Our target was cytochrome c from Chlorobiaceae, with this sequence: MKMKKNVAAVCVMLMAGNAVAAEKTAEQLVAGKKQADITYRQLMEIMGTASTMINEGLVRENSRMVRDGVDLVINHPAPNHKPWLIVAPKDQEEFKKTLVAYDPILDSQAEQIAVEAGKPDWNAANSAASTLMGTCIACHASWKDKTIEIKKLL

We began from this 67-residue minibinder: EEEKEEILRLFETNFAIFLPISRNPEKVKAEGEIFLDEAKKTKSPSGAFRILQRFLRTLRRIIYKDD

Predicted complex (target, then binder):
């Protein structure tokens, strides 16, 4: 018996409305962040600093350092150029979709680390940090080999 | 050169990030100017990057000193 049809229809209706309204373009996502005169590679250097702060904060049981690292992930500056230029033109639309999809996921996963460290629950904070790292690795696995020469980006 | 100039801009960006969160911004500023001057004098991009990494490590020590 297929008794889940009504639930599926409601979920589809809600998701379709919200998804279309909320996530229009990668250009809008980048415009909503603080701009900096940096490259995308340099943004990844800043994300590395944030990851270091989170990990050091967890090891030292310093919830302020964890929170500051998490806030850097969530409120990172954006390059004042188009980040999708790091991939070939044929891949740029898919990369834009990836940036739009990953941004709220990364924000939510990062926030969970700081929430757990603030309680504190250091084991839960560490588990949340592993989840965030997994998301970083997944994106790099999909896209690292598709980047063009990074040091030539303007 | 262009690669070294990118590293110097990364210095500036990290300054803007960490200065506001420090409880001792005068010390962060003083140390940052010393490291930035050292990076400007270094000719190689890899040398400038190593100086940036020492700066970031020093910043974490300064900012979280009393935690």
């Amino acid at each position: 018996m297929k008794m889940k049809k009504n639930v599926a229809a409601v979920c589809v209706m809600l998701m379709a409305g919200n998804a279309v309204a909320a996530e229009k373009t990668a250009e809008q996502l980048v415009a909503g962040k603080k701009q900096a005169d940096i490259t995308y590679r340099q943004l990844m250097e800043i994300m590395g600093t944030a990851s270091t702060m989170i990990n050091e904060g967890l090891v030292r049981e310093n919830s302020r350092m964890v929170r500051d690292g998490v806030d850097l992930v969530i409120n990172h500056p954006a390059p004042n150029h188009k980040p999708w230029l790091i991939v070939a033109p044929k891949d740029q639309e898919e990369f834009k979709k990836t940036l739009v999809a990953y941004d709220p996921i990364l924000d939510s996963q990062a926030e969970q680390i700081a929430v757990e460290a603030g309680k504190p629950d250091w084991n839960a904070a560490n588990s949340a940090a592993s989840t965030l790292m997994g998301t970083c690795i997944a994106c790099h696995a999909s896209w690292k080999d598709k980047t063009i020469e990074i040091k030539k980006l303007l | 050169e262009e690669e070294k100039e990118e590293i110097l801009r990364l210095f500036e960006t990290n300054f803007a990030i960490f200065l506001p969160i420090s409880r001792n911004p005068e010390k962060v500023k003083a140390e940052g100017e010393i490291f930035l001057d050292e990076a400007k004098k270094t000719k190689s991009p890899s040398g400038a990057f190593r100086i940036l990494q020492r700066f970031l490590r020093t910043l974490r020590r300064i900012i979280y000193k009393d935690d």

The site was a largely helical face of the target. Ile46, Met53, Met65 and Leu72 offered hydrophobic surface, among polar residues such as Gln42, Glu45, Thr49, Glu56, Arg64 and Asp68, while loops supplied Asp37, Ile38, Asn62 and Pro77. The binder met this face mainly with its first and third helices.

Every structure and outcome here was computed, not measured. Each variant was built on the best design so far, which we'll call the baseline, and compared with it.

## Variant 1: Y64I/D67Y

With Y64I/D67Y in place, the binder was predicted to bind more loosely. Its Tyr64, in helix 3, had rested against the target's Met53, Arg64, Met65 and Asp68, hydrogen-bonding to the last. Its loop residue Asp67 had hydrogen-bonded to Asn62 and formed a salt bridge with Arg64. The variant had no reliable pose, but removing both a hydroxyl and a negative charge plausibly cost those polar links.

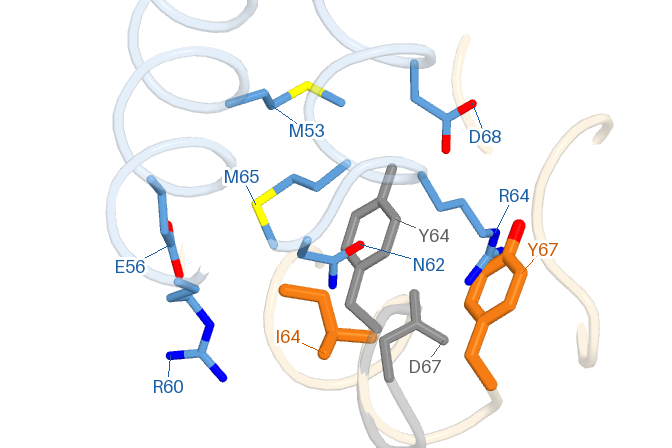
Y64I/D67Y laid onto the baseline's pose near the target's Met53, Asn62, Arg64 and Asp68, with old side chains gray, new ones orange and target residues blue. Dashes in these pictures mark polar contacts in a single prediction; the text counts only contacts that most of the models share.

## Variant 2: L10Y/Y64S

The predicted effect of L10Y/Y64S on binding was strongly negative. The binder's Leu10, in helix 1, had sat against the target's Gln42 and Ile46. No trustworthy pose emerged, so we can only infer a cause: tyrosine may have been too bulky at 10, or serine too small to replace the ring at 64.

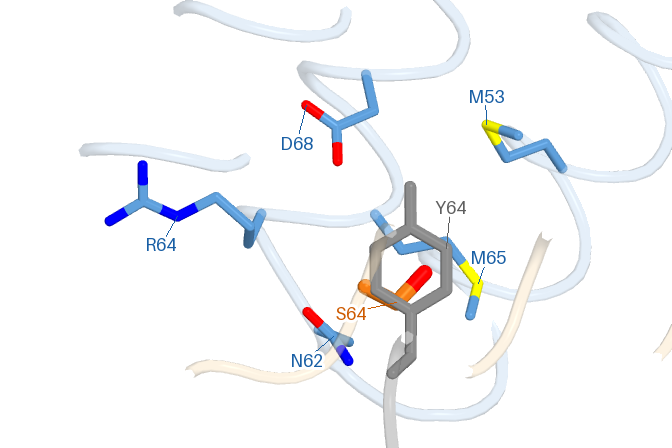
Y64S with the target's Met53, Arg64, Met65 and Asp68.

## Variant 3: L10W/R23Y

Should the binder carry L10W/R23Y, the prediction was that its affinity would fall sharply. Its loop residue Arg23 had leaned on the target's Arg64, so tyrosine removed a pairing of like charges, yet the complex could not be modelled with confidence. A large ring at position 10 was again a suspect, though not an isolated one.

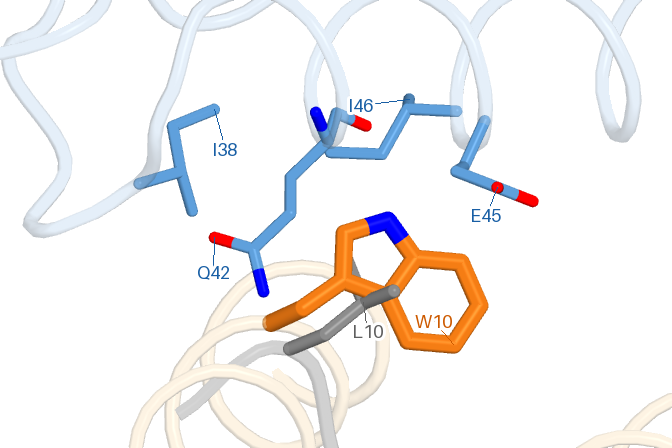
L10W laid onto the baseline's pose beside the target's Ile38, Gln42, Glu45 and Ile46.

## Variant 4: I17F/I21F

The I17F/I21F variant's computed affinity was far lower than the baseline's. In the binder's helix 1, Ile17 had nestled among the target's Ile46, Leu72 and Pro77, and Ile21 had touched Asp68. The new pose was uncertain. Phenylalanine kept both positions hydrophobic, so shape or size was the likelier trouble.

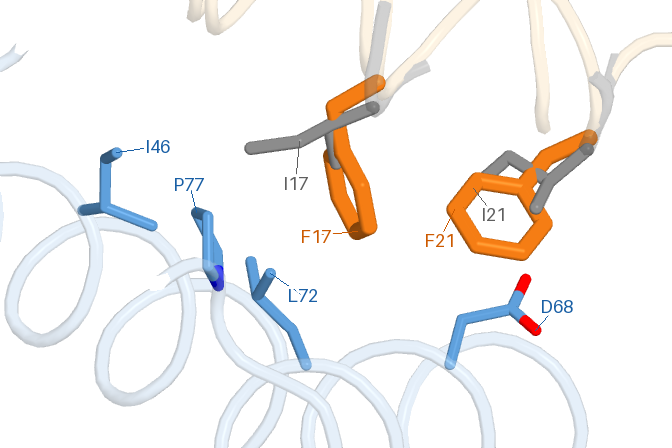
I17F/I21F laid onto the baseline's pose with the target's Ile46, Asp68, Leu72 and Pro77.

## Variant 5: T13V/R60S/D67W

Predicted affinity for T13V/R60S/D67W went down. The binder's Thr13, in helix 1, had contacted the target's Ile38, and its Arg60, in helix 3, had formed a salt bridge with Glu56. Valine is close to threonine in shape, whereas the other mutations removed salt-bridging charges. Without a dependable pose the blame stayed open, and the starting design remained the baseline.

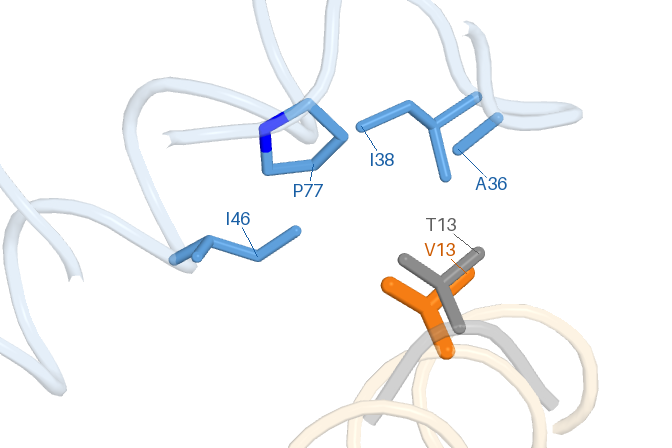
T13V with the target's Ala36, Ile38, Ile46 and Pro77.

## Variant 6: I21F/F49Y

Once I21F/F49Y was introduced, the binder was modelled to bind more tightly, and this became the baseline. Its Phe21 kept the contact with the target's Asp68, reached Met53 and made a backbone hydrogen bond with Arg64. In helix 3, Phe49 had lain against the target's Glu45, which Tyr49 only grazed.

A ring meeting methionine's flexible, hydrophobic side chain was a plausible source of the gain, though the mutations came together. Phe21 could evidently be accommodated, which turned suspicion in variant 4 toward I17F.

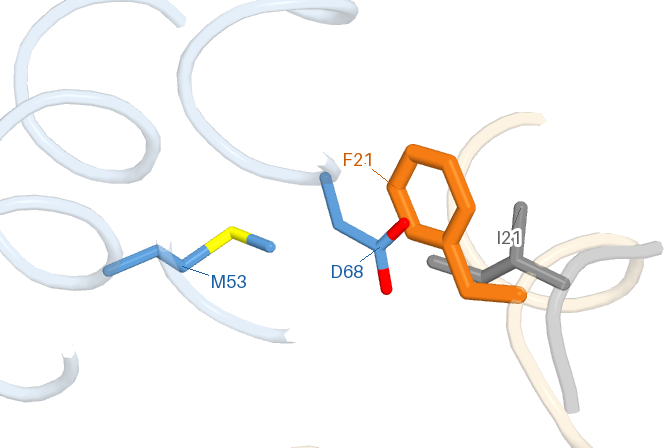
I21F with the target's Met53 and Asp68.

## Variant 7: I7G/I17W

The computed effect of I7G/I17W on binding was heavily negative, and no convincing pose was found. The binder's Ile7 had only brushed the target's Gln42, but glycine could have destabilized helix 1. Tryptophan at 17, like phenylalanine before it, may have overfilled the space among the target's Ile46, Leu72 and Pro77.

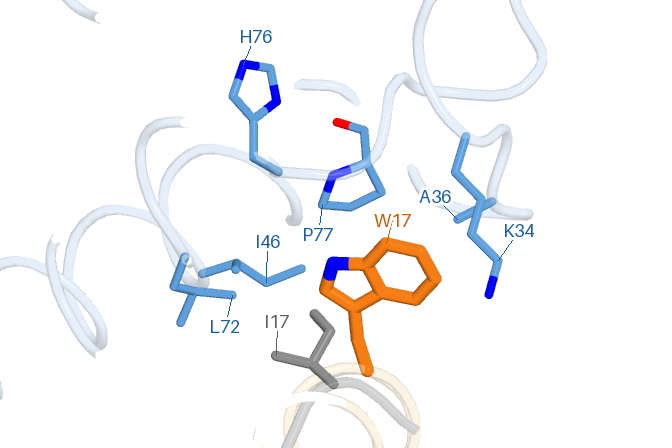
I17W with the target's Ile46, Leu72, His76 and Pro77.

## Variant 8: E6L/R60F/I63S

Were the binder to carry E6L/R60F/I63S, its affinity was expected to drop steeply. Its Glu6, in helix 1, and Ile63, in helix 3, had made backbone hydrogen bonds with the target's Gln42 and Arg64, respectively. Its Arg60 by then only skimmed the surface around Met53 and Glu56. The variant could not be placed reliably, and the old contacts did not single out a cause.

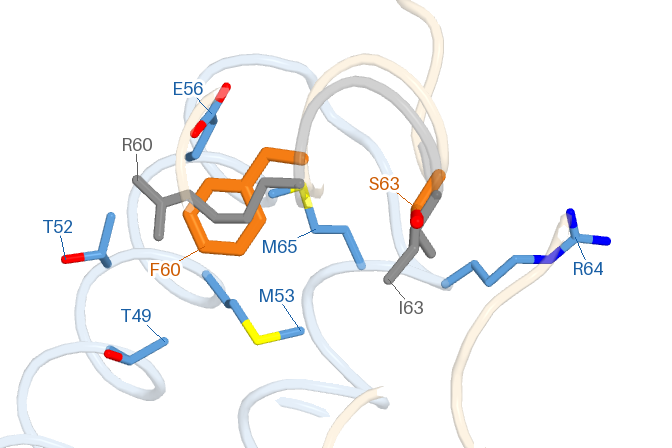
R60F/I63S with the target's Met53, Glu56, Arg64 and Met65.

## Variant 9: N14Y/F21N

The N14Y/F21N variant's modelled affinity was higher than the baseline's, and both mutations were carried forward. In the binder's helix 1, Asn14 had hardly reached the target's Ile46. Tyr14 settled against Ile46 and Thr49 and hydrogen-bonded to Thr49, a good match for a ring tipped with a hydroxyl.

Meanwhile the binder's Asn21 kept the links to Asp68 and Arg64 but lost Met53, and its Phe18 came away from Thr49. We can infer that the tyrosine probably outweighed those losses.

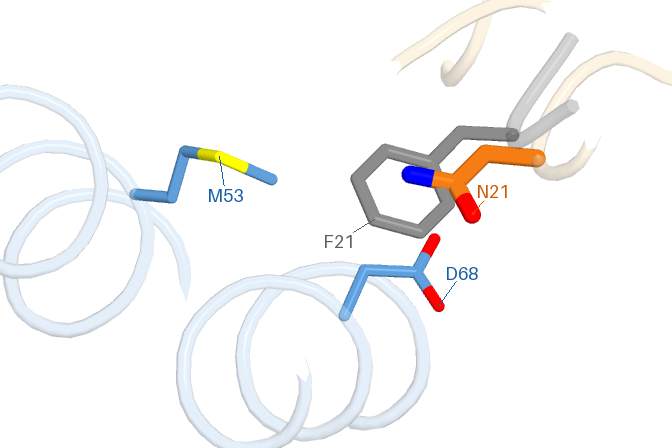
F21N with the target's Met53 and Asp68.

## Variant 10: L10M/A16G/N21F

Predicted affinity for L10M/A16G/N21F went up, giving a new baseline. The binder's Met10 lay against the target's Gln42 and Ile46, as leucine had, and position 16 in the same helix had no lasting contact before or after. Phe21 regained the target's Met53, and the binder's Arg60 picked up Met65. Having rings at both 14 and 21 was an appealing explanation, but no mutation was tested alone.

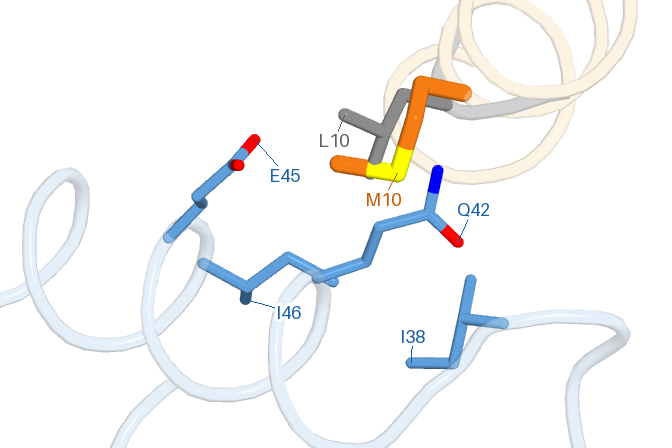
L10M with the target's Ile38, Gln42, Glu45 and Ile46.

## Variant 11: Y14E/L56R

With Y14E/L56R installed, the binder was predicted to bind much more loosely. Its Glu14 lost the target's Thr49 and scarcely met Ile46. In helix 3, Leu56 had just brushed Thr49, while Arg56 formed a salt bridge with the target's Glu45.

Elsewhere, the binder's Tyr49 hydrogen-bonded to Glu45 and its Phe18 reached Leu72, while its Arg60 left Met65. The new contacts apparently could not make up for putting a charge where a ring had covered hydrophobic surface.

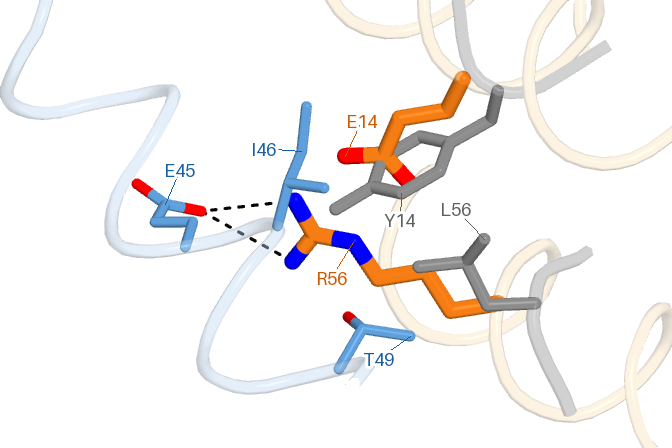
Y14E/L56R with the target's Glu45, Ile46 and Thr49.

## Variant 12: R9I/R23K

The predicted effect of R9I/R23K on binding was about neutral, so the baseline stood. In the binder's helix 1, Ile9 still touched the target's Asp37 but gave up arginine's salt bridge. Lys23, like Arg23, held a positive charge against the target's Arg64. The bridge seemed dispensable, unless the mutations offset each other.

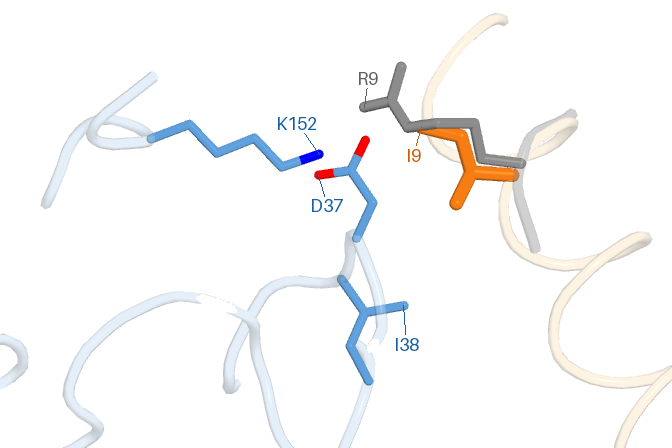
R9I with the target's Asp37, Ile38 and Lys152.

## Variant 13: E1D/Y14E/L56R

Should the binder take on E1D/Y14E/L56R, its affinity was expected to fall. Its Glu14 leaned on the target's Ile46 but again lacked the hydrogen bond to Thr49, and its Arg56 again paired with Glu45. The loss was smaller than in variant 11, from which this differed only by E1D. That terminal residue made no stable target contact in either form, so the contacts did not clearly explain the gap.

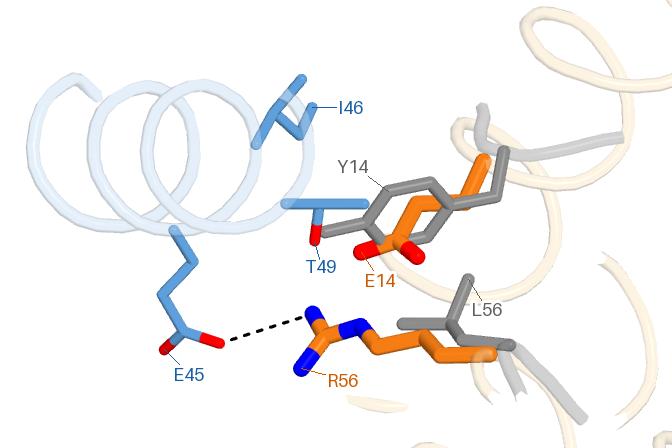
Y14E/L56R with the target's Glu45, Ile46 and Thr49.

## Variant 14: Y14E/A39M

The Y14E/A39M variant's computed affinity was far below the baseline's, with no credible pose. The binder's Ala39, in helix 2, had made no regular contact with the target. Every variant with Glu14 had now lost ground, with or without Arg56, pointing to the loss of Tyr14 as the likely common cause.

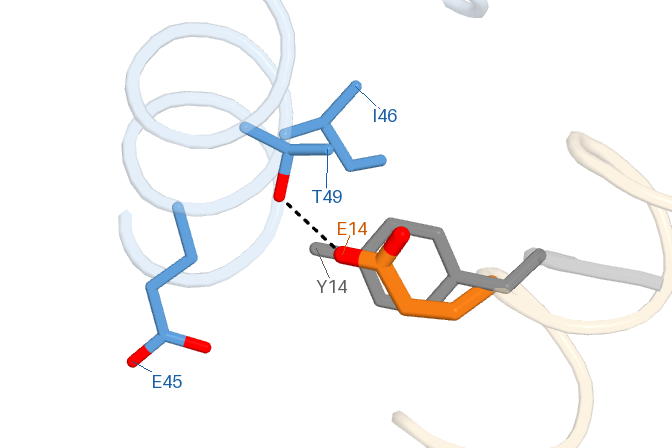
Y14E with the target's Glu45, Ile46 and Thr49.

## Variant 15: K4M/I63V

Predicted affinity for K4M/I63V stayed about the same, and the baseline was kept. Position 4, in the binder's helix 1, remained without a steady partner. Val63 preserved the backbone hydrogen bond with the target's Arg64, as one might expect from so conservative a swap. The binder's Arg9 added a hydrogen bond to Asp37's backbone, and its Arg60 touched Thr52, to no evident benefit.

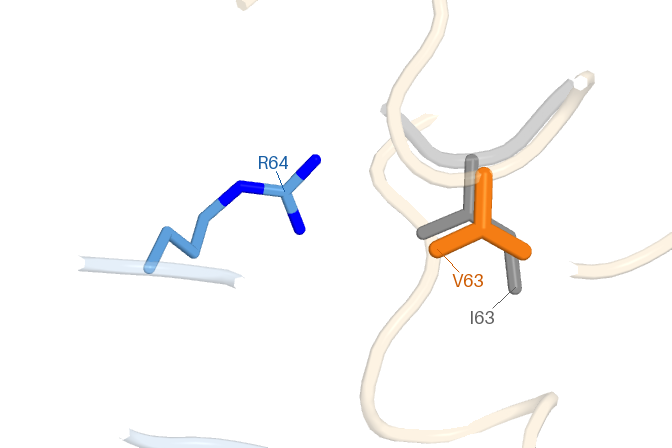
I63V with the target's Arg64.

## Variant 16: F18L/R60I

Once the binder carried F18L/R60I, it was predicted to bind more tightly, and both mutations were kept. In this baseline, its Phe18, in helix 1, had contacted the target's Thr49 and Met53, whereas Leu18 had no persistent partner. Its Arg60 had paired with Glu56 and rested on Met65, whereas Ile60 only grazed Thr49, Met53 and Met65.

Those losses did not explain the gain. The binder's Arg57 did pair with Glu56 in the new model, and smaller side chains may have let neighbors settle, but that is conjecture.

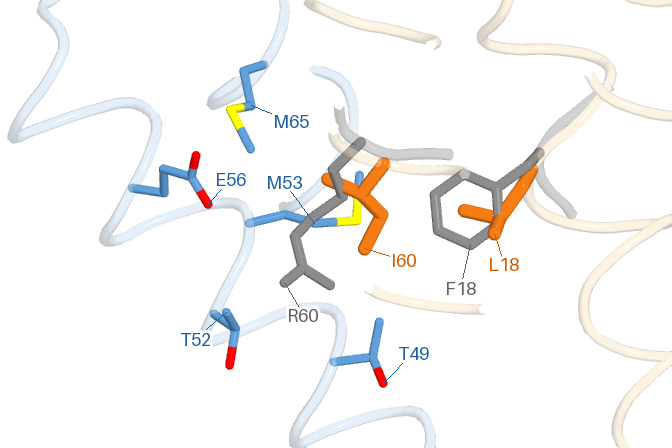
F18L/R60I with the target's Thr49, Met53, Glu56 and Met65.

## What the predictions favored

Variant 16 was the best design overall, with a confidently modelled interface and predicted binding far better than at the start. It carried L10M/N14Y/A16G/F18L/I21F/F49Y/R60I.

Its sequence was: EEEKEEILRMFETYFGILLPFSRNPEKVKAEGEIFLDEAKKTKSPSGAYRILQRFLRTLIRIIYKDD

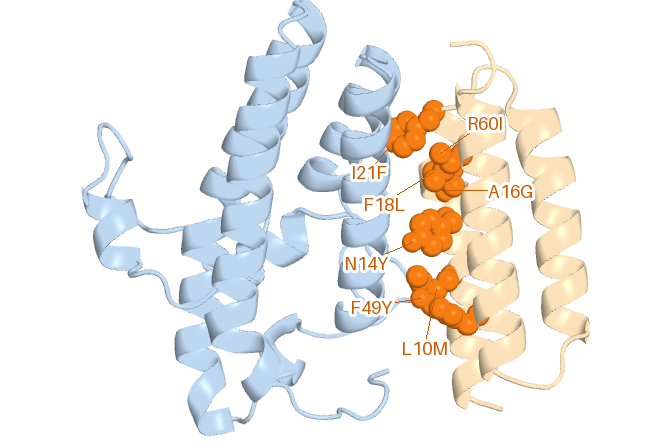
The whole final complex, with the target pale blue, the binder pale orange and side chains that differ from the start as orange spheres.

So what did this target want? Along the binder's helix 1, the predictions favored leucine or methionine at 10 against Gln42 and Ile46, and isoleucine at 17 among Ile46, Leu72 and Pro77. They favored rings at two places: tyrosine at 14, covering Ile46 and hydrogen-bonding to Thr49, and phenylalanine at 21, reaching Met53.

At the binder's other end, they favored keeping Tyr64 against the target's Met53, Met65 and Asp68, and an acidic Asp67 beside Asn62 and Arg64. Positions 9, 23 and 63 tolerated the swaps R9I, R23K and I63V, and position 60 did not need its arginine.

Although every mutation was tested in combination, the predictions argued against large aromatics at 10 or 17, glutamate at 14, and replacing Tyr64 or Asp67. Above all, they favored side chains sized to their patch of the target over simply adding bulk or salt bridges.